The target is TDP-4-oxo-6-deoxy-alpha-D-glucose-3,4-oxoisomerase from Methylobacterium. The site is a strand and its neighbouring loops, met by a helix and a strand of a 76-residue minibinder. Nothing here is measured in a lab: the structures are predicted, and every effect is judged by computation.

Target sequence: MQLIRGVEILNYRTHVDDRGKLAAFDEFDNIPFPPRRVFFLKVDDPDRTRGGHANSCDEFIMPLSGSVLVEVDNGRECCSVHLDTRDRALWIKSGIVINLREFESNTVLLICASASYRDTRHFDHPQPHLFMADDFV

Starting binder: QSQQQRAYMYLAFLAKLLELLSELEEFEVEIELGDPEEAVEQIREIFDEFEERELSEETREEIREIREEFEEEVER

Backbone model:
Amino acid sequence: MQLIRGVEILNYRTHVDDRGKLAAFDEFDNIPFPPRRVFFLKVDDPDRTRGGHANSCDEFIMPLSGSVLVEVDNGRECCSVHLDTRDRALWIKSGIVINLREFESNTVLLICASASYRDTRHFDHPQPHLFMADDFV
Amino acid sequence: QSQQQRAYMYLAFLAKLLELLSELEEFEVEIELGDPEEAVEQIREIFDEFEERELSEETREEIREIREEFEEEVER
């Protein structure tokens, strides 16, 4: 489901065993790109913020526990979404400025990127030409 | 195909490890997946780092079990 151009909400069927673990992690074959970098981030400070940049690659962001407010800007629209369940993730295409804030205490995020660190550029402003290339017609 | 399935398998082991460490302070763990041998070595370094932490005996034993399963899968 498209949130704004360049940002989609992805819904997953969560397979939760007896302990509420990442039992459905091996069902993430629906990540919309082959991951080249993966981050696991644990944040325990509600005043923590991350981001403020657009990347030259795609990213996938999913809360493994806790919650975070995700702000996105494609250069024409700004939006925010609260990620607070394991059955929902964001696909953030290249050129989207993203900010993460309002972390719930003990939040753990999974973040996948479509390019290696060496091949990734950062921009202070949205780069519509990057995500519009994906949407060619 | 099999490379993508291996990447997901490696991530599953990391997820198991990191769920055991819910009591730890903030952390950030990053893995590059482009080269399979480098990915395996990075994961080994992560296991080494967390095995050096002050942890309960129960948690330490669980980490060893996850690490053994990981290494068996790598050698497959």
């Amino acid at each position: 489901m498209q949130l704004i151009r360049g940002v989609e909400i992805l819904n997953y069927r969560t397979h939760v065993d007896d302990r509420g673990k990442l039992a459905a992690f091996d069902e993430f074959d629906n990540i919309p790109f082959p991951p080249r970098r993966v981050f696991f981030l644990k944040v325990d400070d509600p005043d923590r913020t991350r981001g403020g940049h657009a990347n030259s690659c795609d990213e996938f962001i999913m809360p493994l526990s806790g919650s975070v407010l995700v702000e996105v800007d494609n250069g024409r629209e700004c939006c925010s979404v609260h990620l607070d369940t394991r059955d929902r993730a964001l696909w953030i295409k290249s050129g989207i400025v993203i900010n993460l804030r309002e972390f719930e205490s003990n939040t753990v995020l999974l973040i996948c990127a479509s390019a290696s660190y060496r091949d990734t550029r950062h921009f202070d402003h949205p780069q519509p030409h990057l995500f519009m290339a994906d949407d060619f017609v | 195909q099999s490379q993508q399935q291996r990447a997901y398998m490696y991530l599953a082991f990391l997820a198991k490890l990191l769920e055991l460490l819910s009591e730890l302070e903030e952390f950030e763990v990053e893995i590059e997946l482009g080269d399979p041998e480098e990915a395996v070595e990075q994961i080994r370094e992560i296991f080494d780092e967390f095995e050096e932490r002050e942890l309960s005996e129960e948690t330490r034993e669980e980490i060893r079990e996850i690490r053994e399963e990981f290494e068996e899968e790598v050698e497959r």

The binder's strand pairs with the target's through backbone hydrogen bonds, while its first helix lies against target Phe28, Val38 and Phe40. Each variant is built on and compared with the template, the best design so far, which changes only where stated.

Glu30→Asp with Glu32→Lys, both in the binder's strand, gives a poorer predicted binder. Asp30 keeps the salt bridge to target Arg37. Lys32, however, gives up the glutamate's packing on target Arg37 and Ser116 and its hydrogen bond to the Tyr117 backbone. A positive charge may sit badly beside the target's arginines.

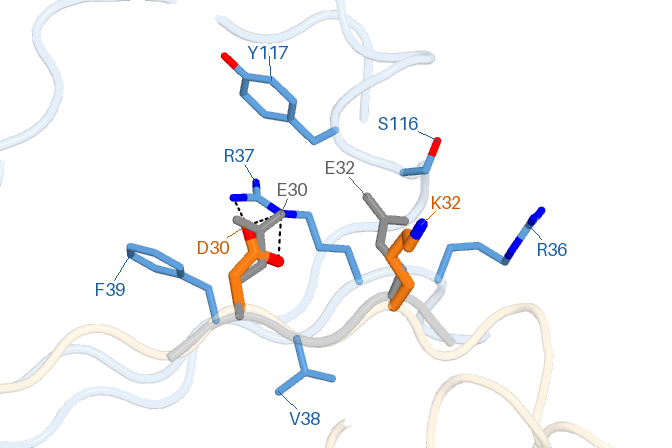
Glu30→Asp and Glu32→Lys near target Arg37, Ser116 and Tyr117, with old side chains gray, new ones orange and target residues blue. Only one of the repeated predictions is pictured each time, with dashes for its possible hydrogen bonds; the discussion ignores those that don't recur across predictions.

Leu11→Trp with Leu33→Met is predicted to be harmful. Met33, in the loop after the strand, reproduces the leucine's contacts. On the helix, Trp11 keeps target Val38 but trades Phe40 for Phe28 and Ile31, suggesting that the large ring cannot settle where leucine does.

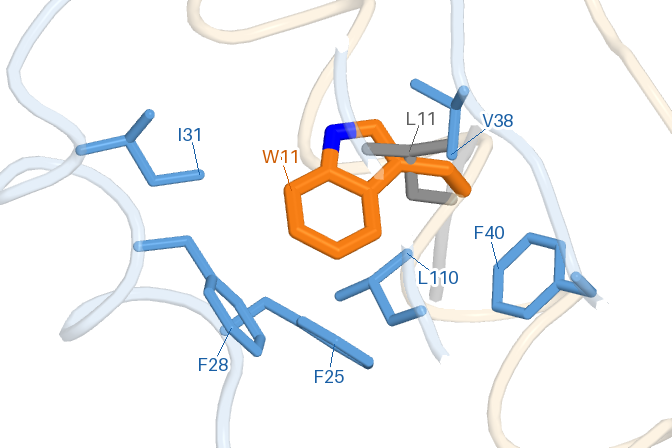
Leu11→Trp among target Phe28, Ile31, Val38 and Phe40.

Leu14→Lys with Glu19→Ala comes out far behind in the prediction. No reliable pose emerges. In the template's helix, Leu14 rests on target Phe40, and Glu19 engages target Lys21, Leu22 and Arg86. Putting charge on a hydrophobic patch or losing the Arg86 salt bridge could each be responsible.

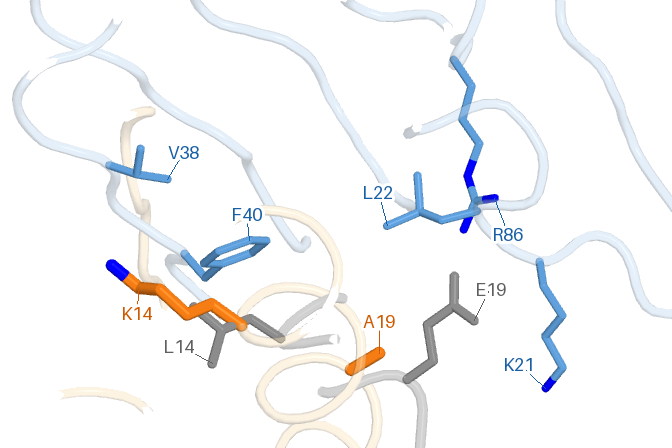
Leu14→Lys and Glu19→Ala laid onto the template's pose, near target Lys21, Leu22, Phe40 and Arg86.

Glu19→Trp with Ile31→Tyr is expected to be a weaker binder. Trp19 adds packing on target Leu64 and Ser65 but cannot form the salt bridge to Arg86. Tyr31 simply preserves the backbone bond to target Val38. The added bulk brings no net benefit.

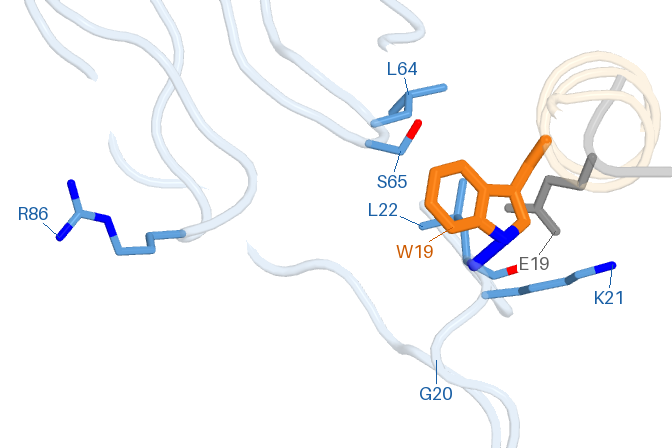
Glu19→Trp near target Lys21, Leu22, Leu64, Ser65 and Arg86.

Tyr8→Arg with Ser22→Asp is predicted to be harmless. The helix's Arg8 loses tyrosine's packing on target Phe28 and Pro35 but hydrogen-bonds to the backbone of target Phe28, Ile31 and Phe33. In the loop, Asp22 gains a salt bridge to target Lys21, while binder Glu30 loses its own to Arg37. Gains and losses may cancel.

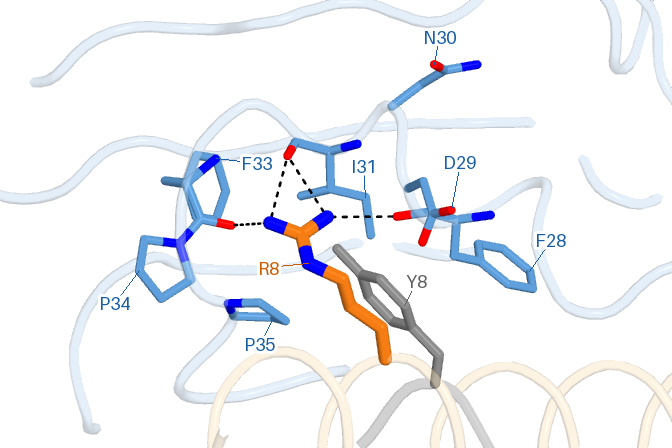
Tyr8→Arg beside target Phe28, Asp29, Ile31 and Phe33.

Glu26→Asn with Glu30→Asp comes out level in the prediction. Asn26, just before the strand, sheds the glutamate's packing but still hydrogen-bonds to target Asp44. Asp30 retains both target Arg37 and Phe39. Its tolerance here points to Lys32 as the likelier problem in the earlier pairing.

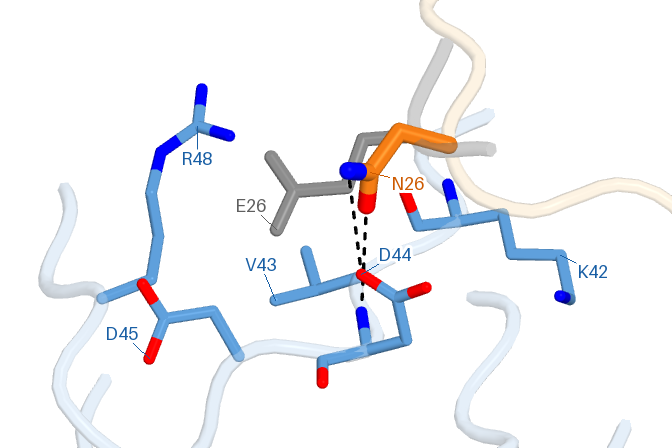
Glu26→Asn near target Val43 and Asp44.

Leu11→Lys alone makes a poorer predicted binder. The side chain leaves target Val38 and Phe40 for Phe25, Asp26 and Phe28, bonding to the Asp26 backbone. Like tryptophan, lysine abandons Phe40, so this position appears to need a moderately sized hydrophobic residue.

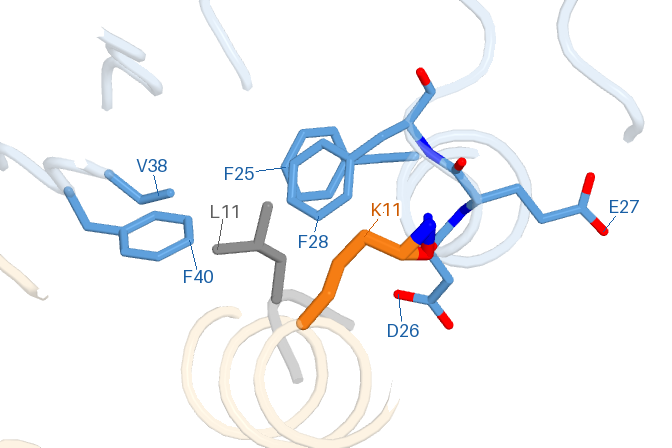
Leu11→Lys among target Phe25, Asp26, Phe28, Val38 and Phe40.

Ala15→Lys with Gly34→Thr is predicted to be helpful and becomes the template. Where the helix's alanine meets target Leu22, lysine reaches Phe40 and Leu64, despite lying near the like charge of Arg86. Its long hydrocarbon stem may supply useful packing. Thr34, like glycine, only grazes target Arg36, but the two mutations cannot be credited separately.

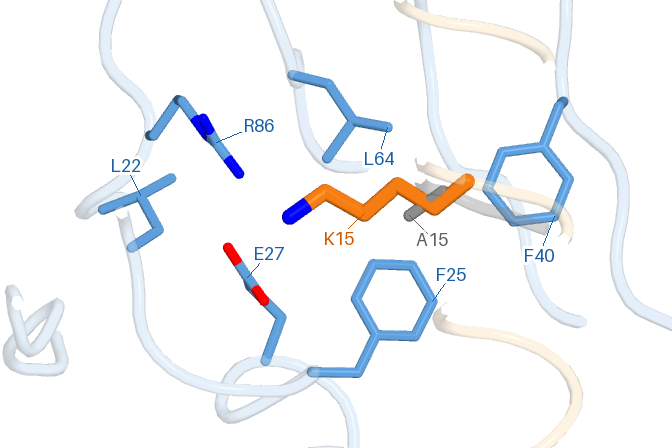
Ala15→Lys near target Leu22, Phe40, Leu64 and Arg86.

Leu18→Val is expected to be a much stronger binder and is carried forward. Both side chains rest on target Phe40, so that contact alone does not explain the gain. Elsewhere, binder Val29 now packs on Phe40, the binder's Leu24 backbone bonds to target Lys42, and Lys15 no longer sits close to Arg86. A smaller residue in the helix may let the whole binder seat better.

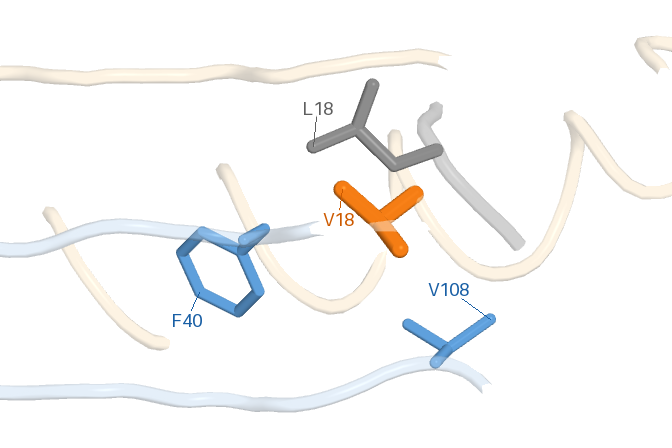
Leu18→Val beside target Phe40 and Val108.

Phe27→Ala is predicted to be very harmful. This strand position keeps its backbone bond to target Lys42, but the ring's packing on Phe40, Lys42 and Val108 disappears. Strand pairing seems unable to make up for the uncovered hydrophobic surface.

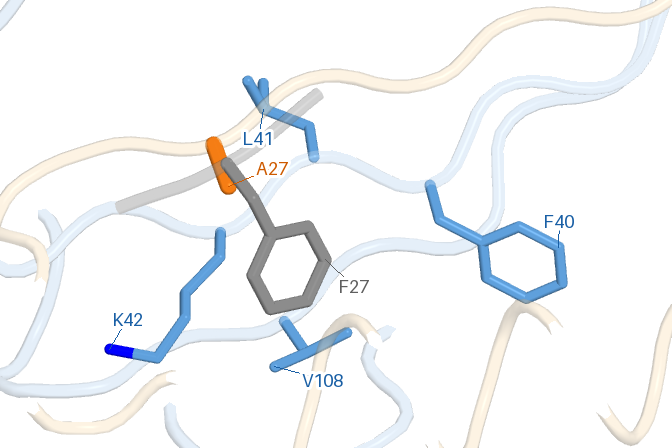
Phe27→Ala facing target Phe40, Lys42 and Val108.

Glu26→Gln with Leu33→Tyr comes out behind in the prediction. Gln26 removes a like-charge encounter with target Asp44 but also a salt bridge to Arg48. Tyr33 makes the same contacts as leucine, with target Pro35, Arg36 and Val38. The lost bridge may matter, though the contacts leave the cause open.

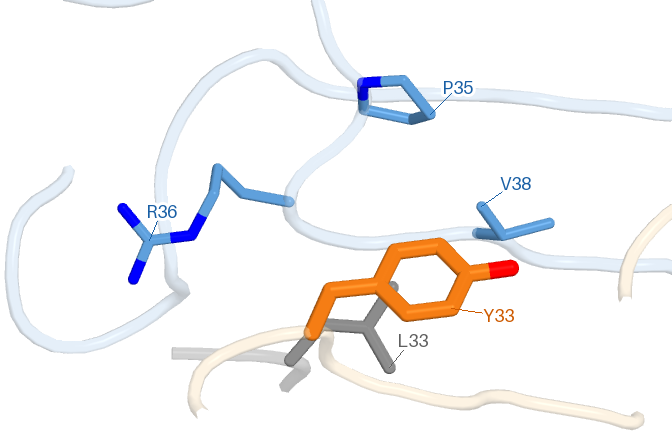
Leu33→Tyr against target Pro35, Arg36 and Val38.

Phe27→Met with Leu33→Tyr is a far poorer predicted binder. Met27 holds target Lys42 but misses Phe40 and Val108, and binder Val29 also lets go of Phe40. Tyr33 loses packing on target Pro35 and Arg36. Although Tyr33 may share the blame, a flexible chain looks a poor substitute for the ring.

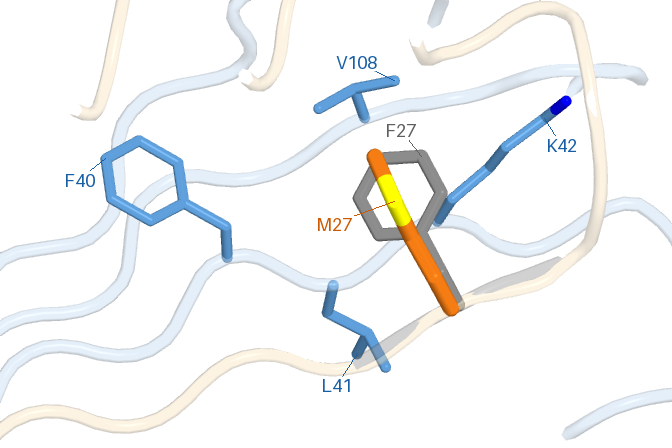
Phe27→Met near target Phe40, Lys42 and Val108.

Val18→Ala with Phe27→Tyr is expected to be a weaker binder. Ala18 still touches target Phe40, with less surface to offer. Tyr27 keeps target Phe40 and Lys42 but not Val108, perhaps because its hydroxyl fits poorly there. Either mutation could carry the cost.

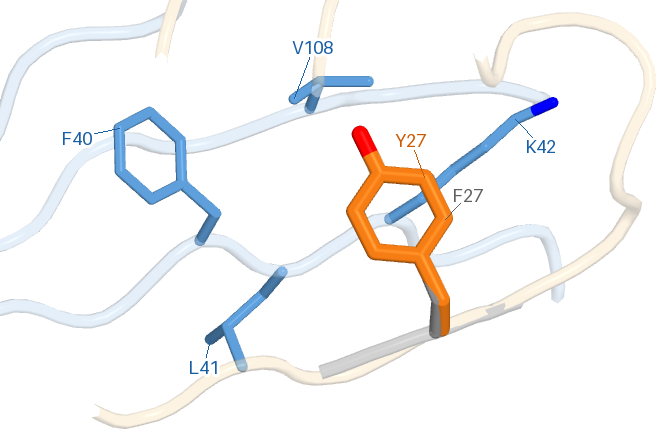
Phe27→Tyr near target Phe40, Lys42 and Val108.

Ala7→Arg with Val29→Ile comes out ahead in the prediction, and both enter the template. Alanine has no lasting target contact, whereas Arg7 reaches from the helix to pack on target Pro35 and bond to its backbone, despite nearby Arg36. Ile29 keeps valine's backbone bond and packing with target Phe40. Binder Ile31 gains packing on target Val38, and Thr34 pairs with the Arg36 backbone, suggesting a snugger strand, though neither mutation is tested alone.

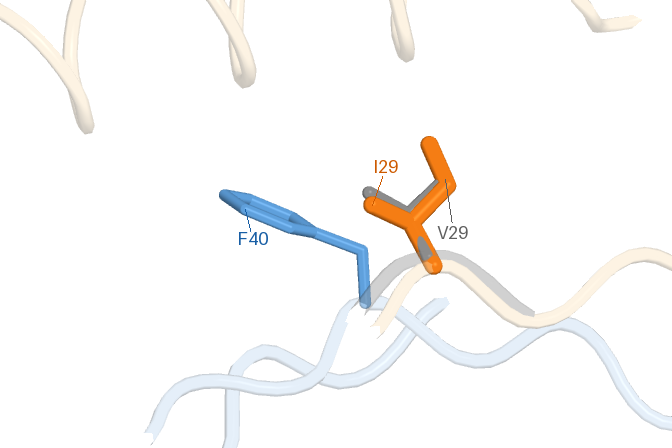
Val29→Ile beside target Phe40.

Tyr8→Leu is predicted to be harmless. Tyrosine packs on target Phe28, Asp29 and Pro35 and bonds to the Phe28 backbone, while leucine merely brushes that loop. Binder Arg7 also loses its hydrogen bond, and Lys15 picks up target Phe28. The tyrosine's contacts appear dispensable.

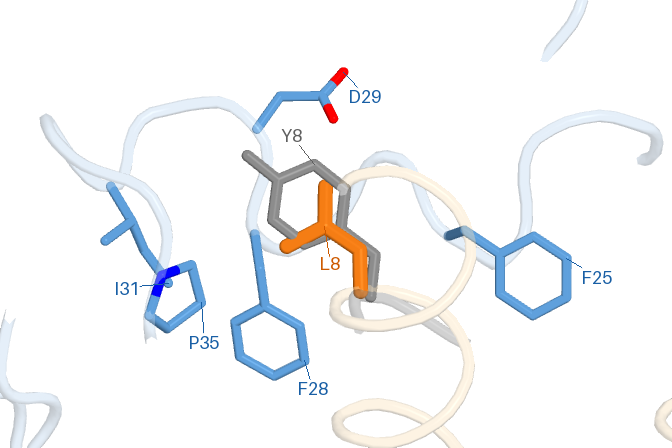
Tyr8→Leu near target Phe25, Phe28, Asp29 and Pro35.

Tyr8→Ile with Thr34→Val leaves the prediction about even. Ile8 retains only packing on target Phe28, and Val34 exchanges the backbone bond to target Arg36 for packing against it. Both positions seem accommodating.

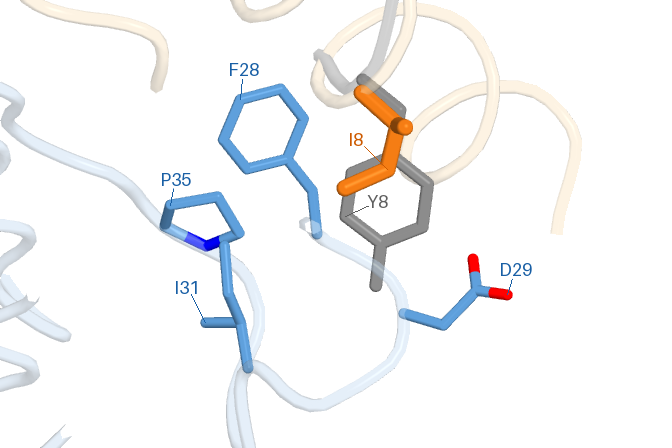
Tyr8→Ile near target Phe28, Asp29 and Pro35.

The best design carries Ala7→Arg, Ala15→Lys, Leu18→Val, Val29→Ile and Gly34→Thr. It is expected to be a much stronger binder than the start, and its interface is confidently predicted. In this model, Lys15 packs on target Leu64 and forms a salt bridge with target Glu27.

Final binder: QSQQQRRYMYLAFLKKLVELLSELEEFEIEIELTDPEEAVEQIREIFDEFEERELSEETREEIREIREEFEEEVER

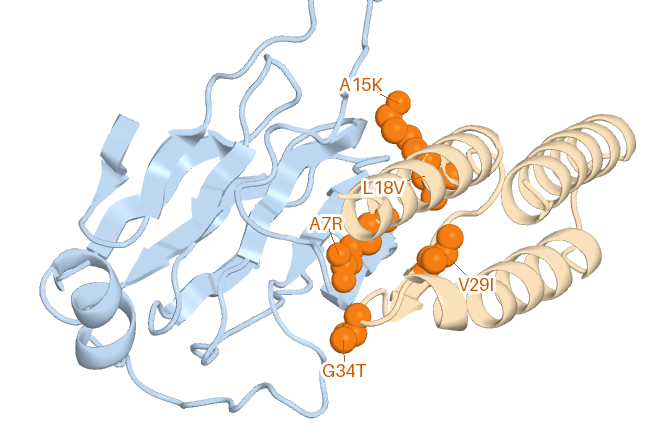
The final complex, with the target pale blue, the binder pale orange and side chains that differ from the start as orange spheres.

The predictions favor a binder that pairs its strand with the target's backbone from Arg36 to Lys42 and surrounds target Phe40 with well-fitted hydrophobic side chains. The clearest preferences are phenylalanine at binder position 27, reaching target Val108, valine rather than leucine at 18, and leucine at 11. Leu14 and Ile29 complete this cluster, and Leu33 covers target Val38. Around it, the favored design has long basic residues at 7 and 15 and glutamate at 32, although that evidence comes from paired mutations. Binder position 8 tolerates varied side chains, and 30 accepts either acid.

The predictions argue against removing the ring at 27 or placing lysine at 11. Less certainly, they disfavor tryptophan at 11, lysine at 14 or 32, tyrosine at 33, and giving up the acid at 19.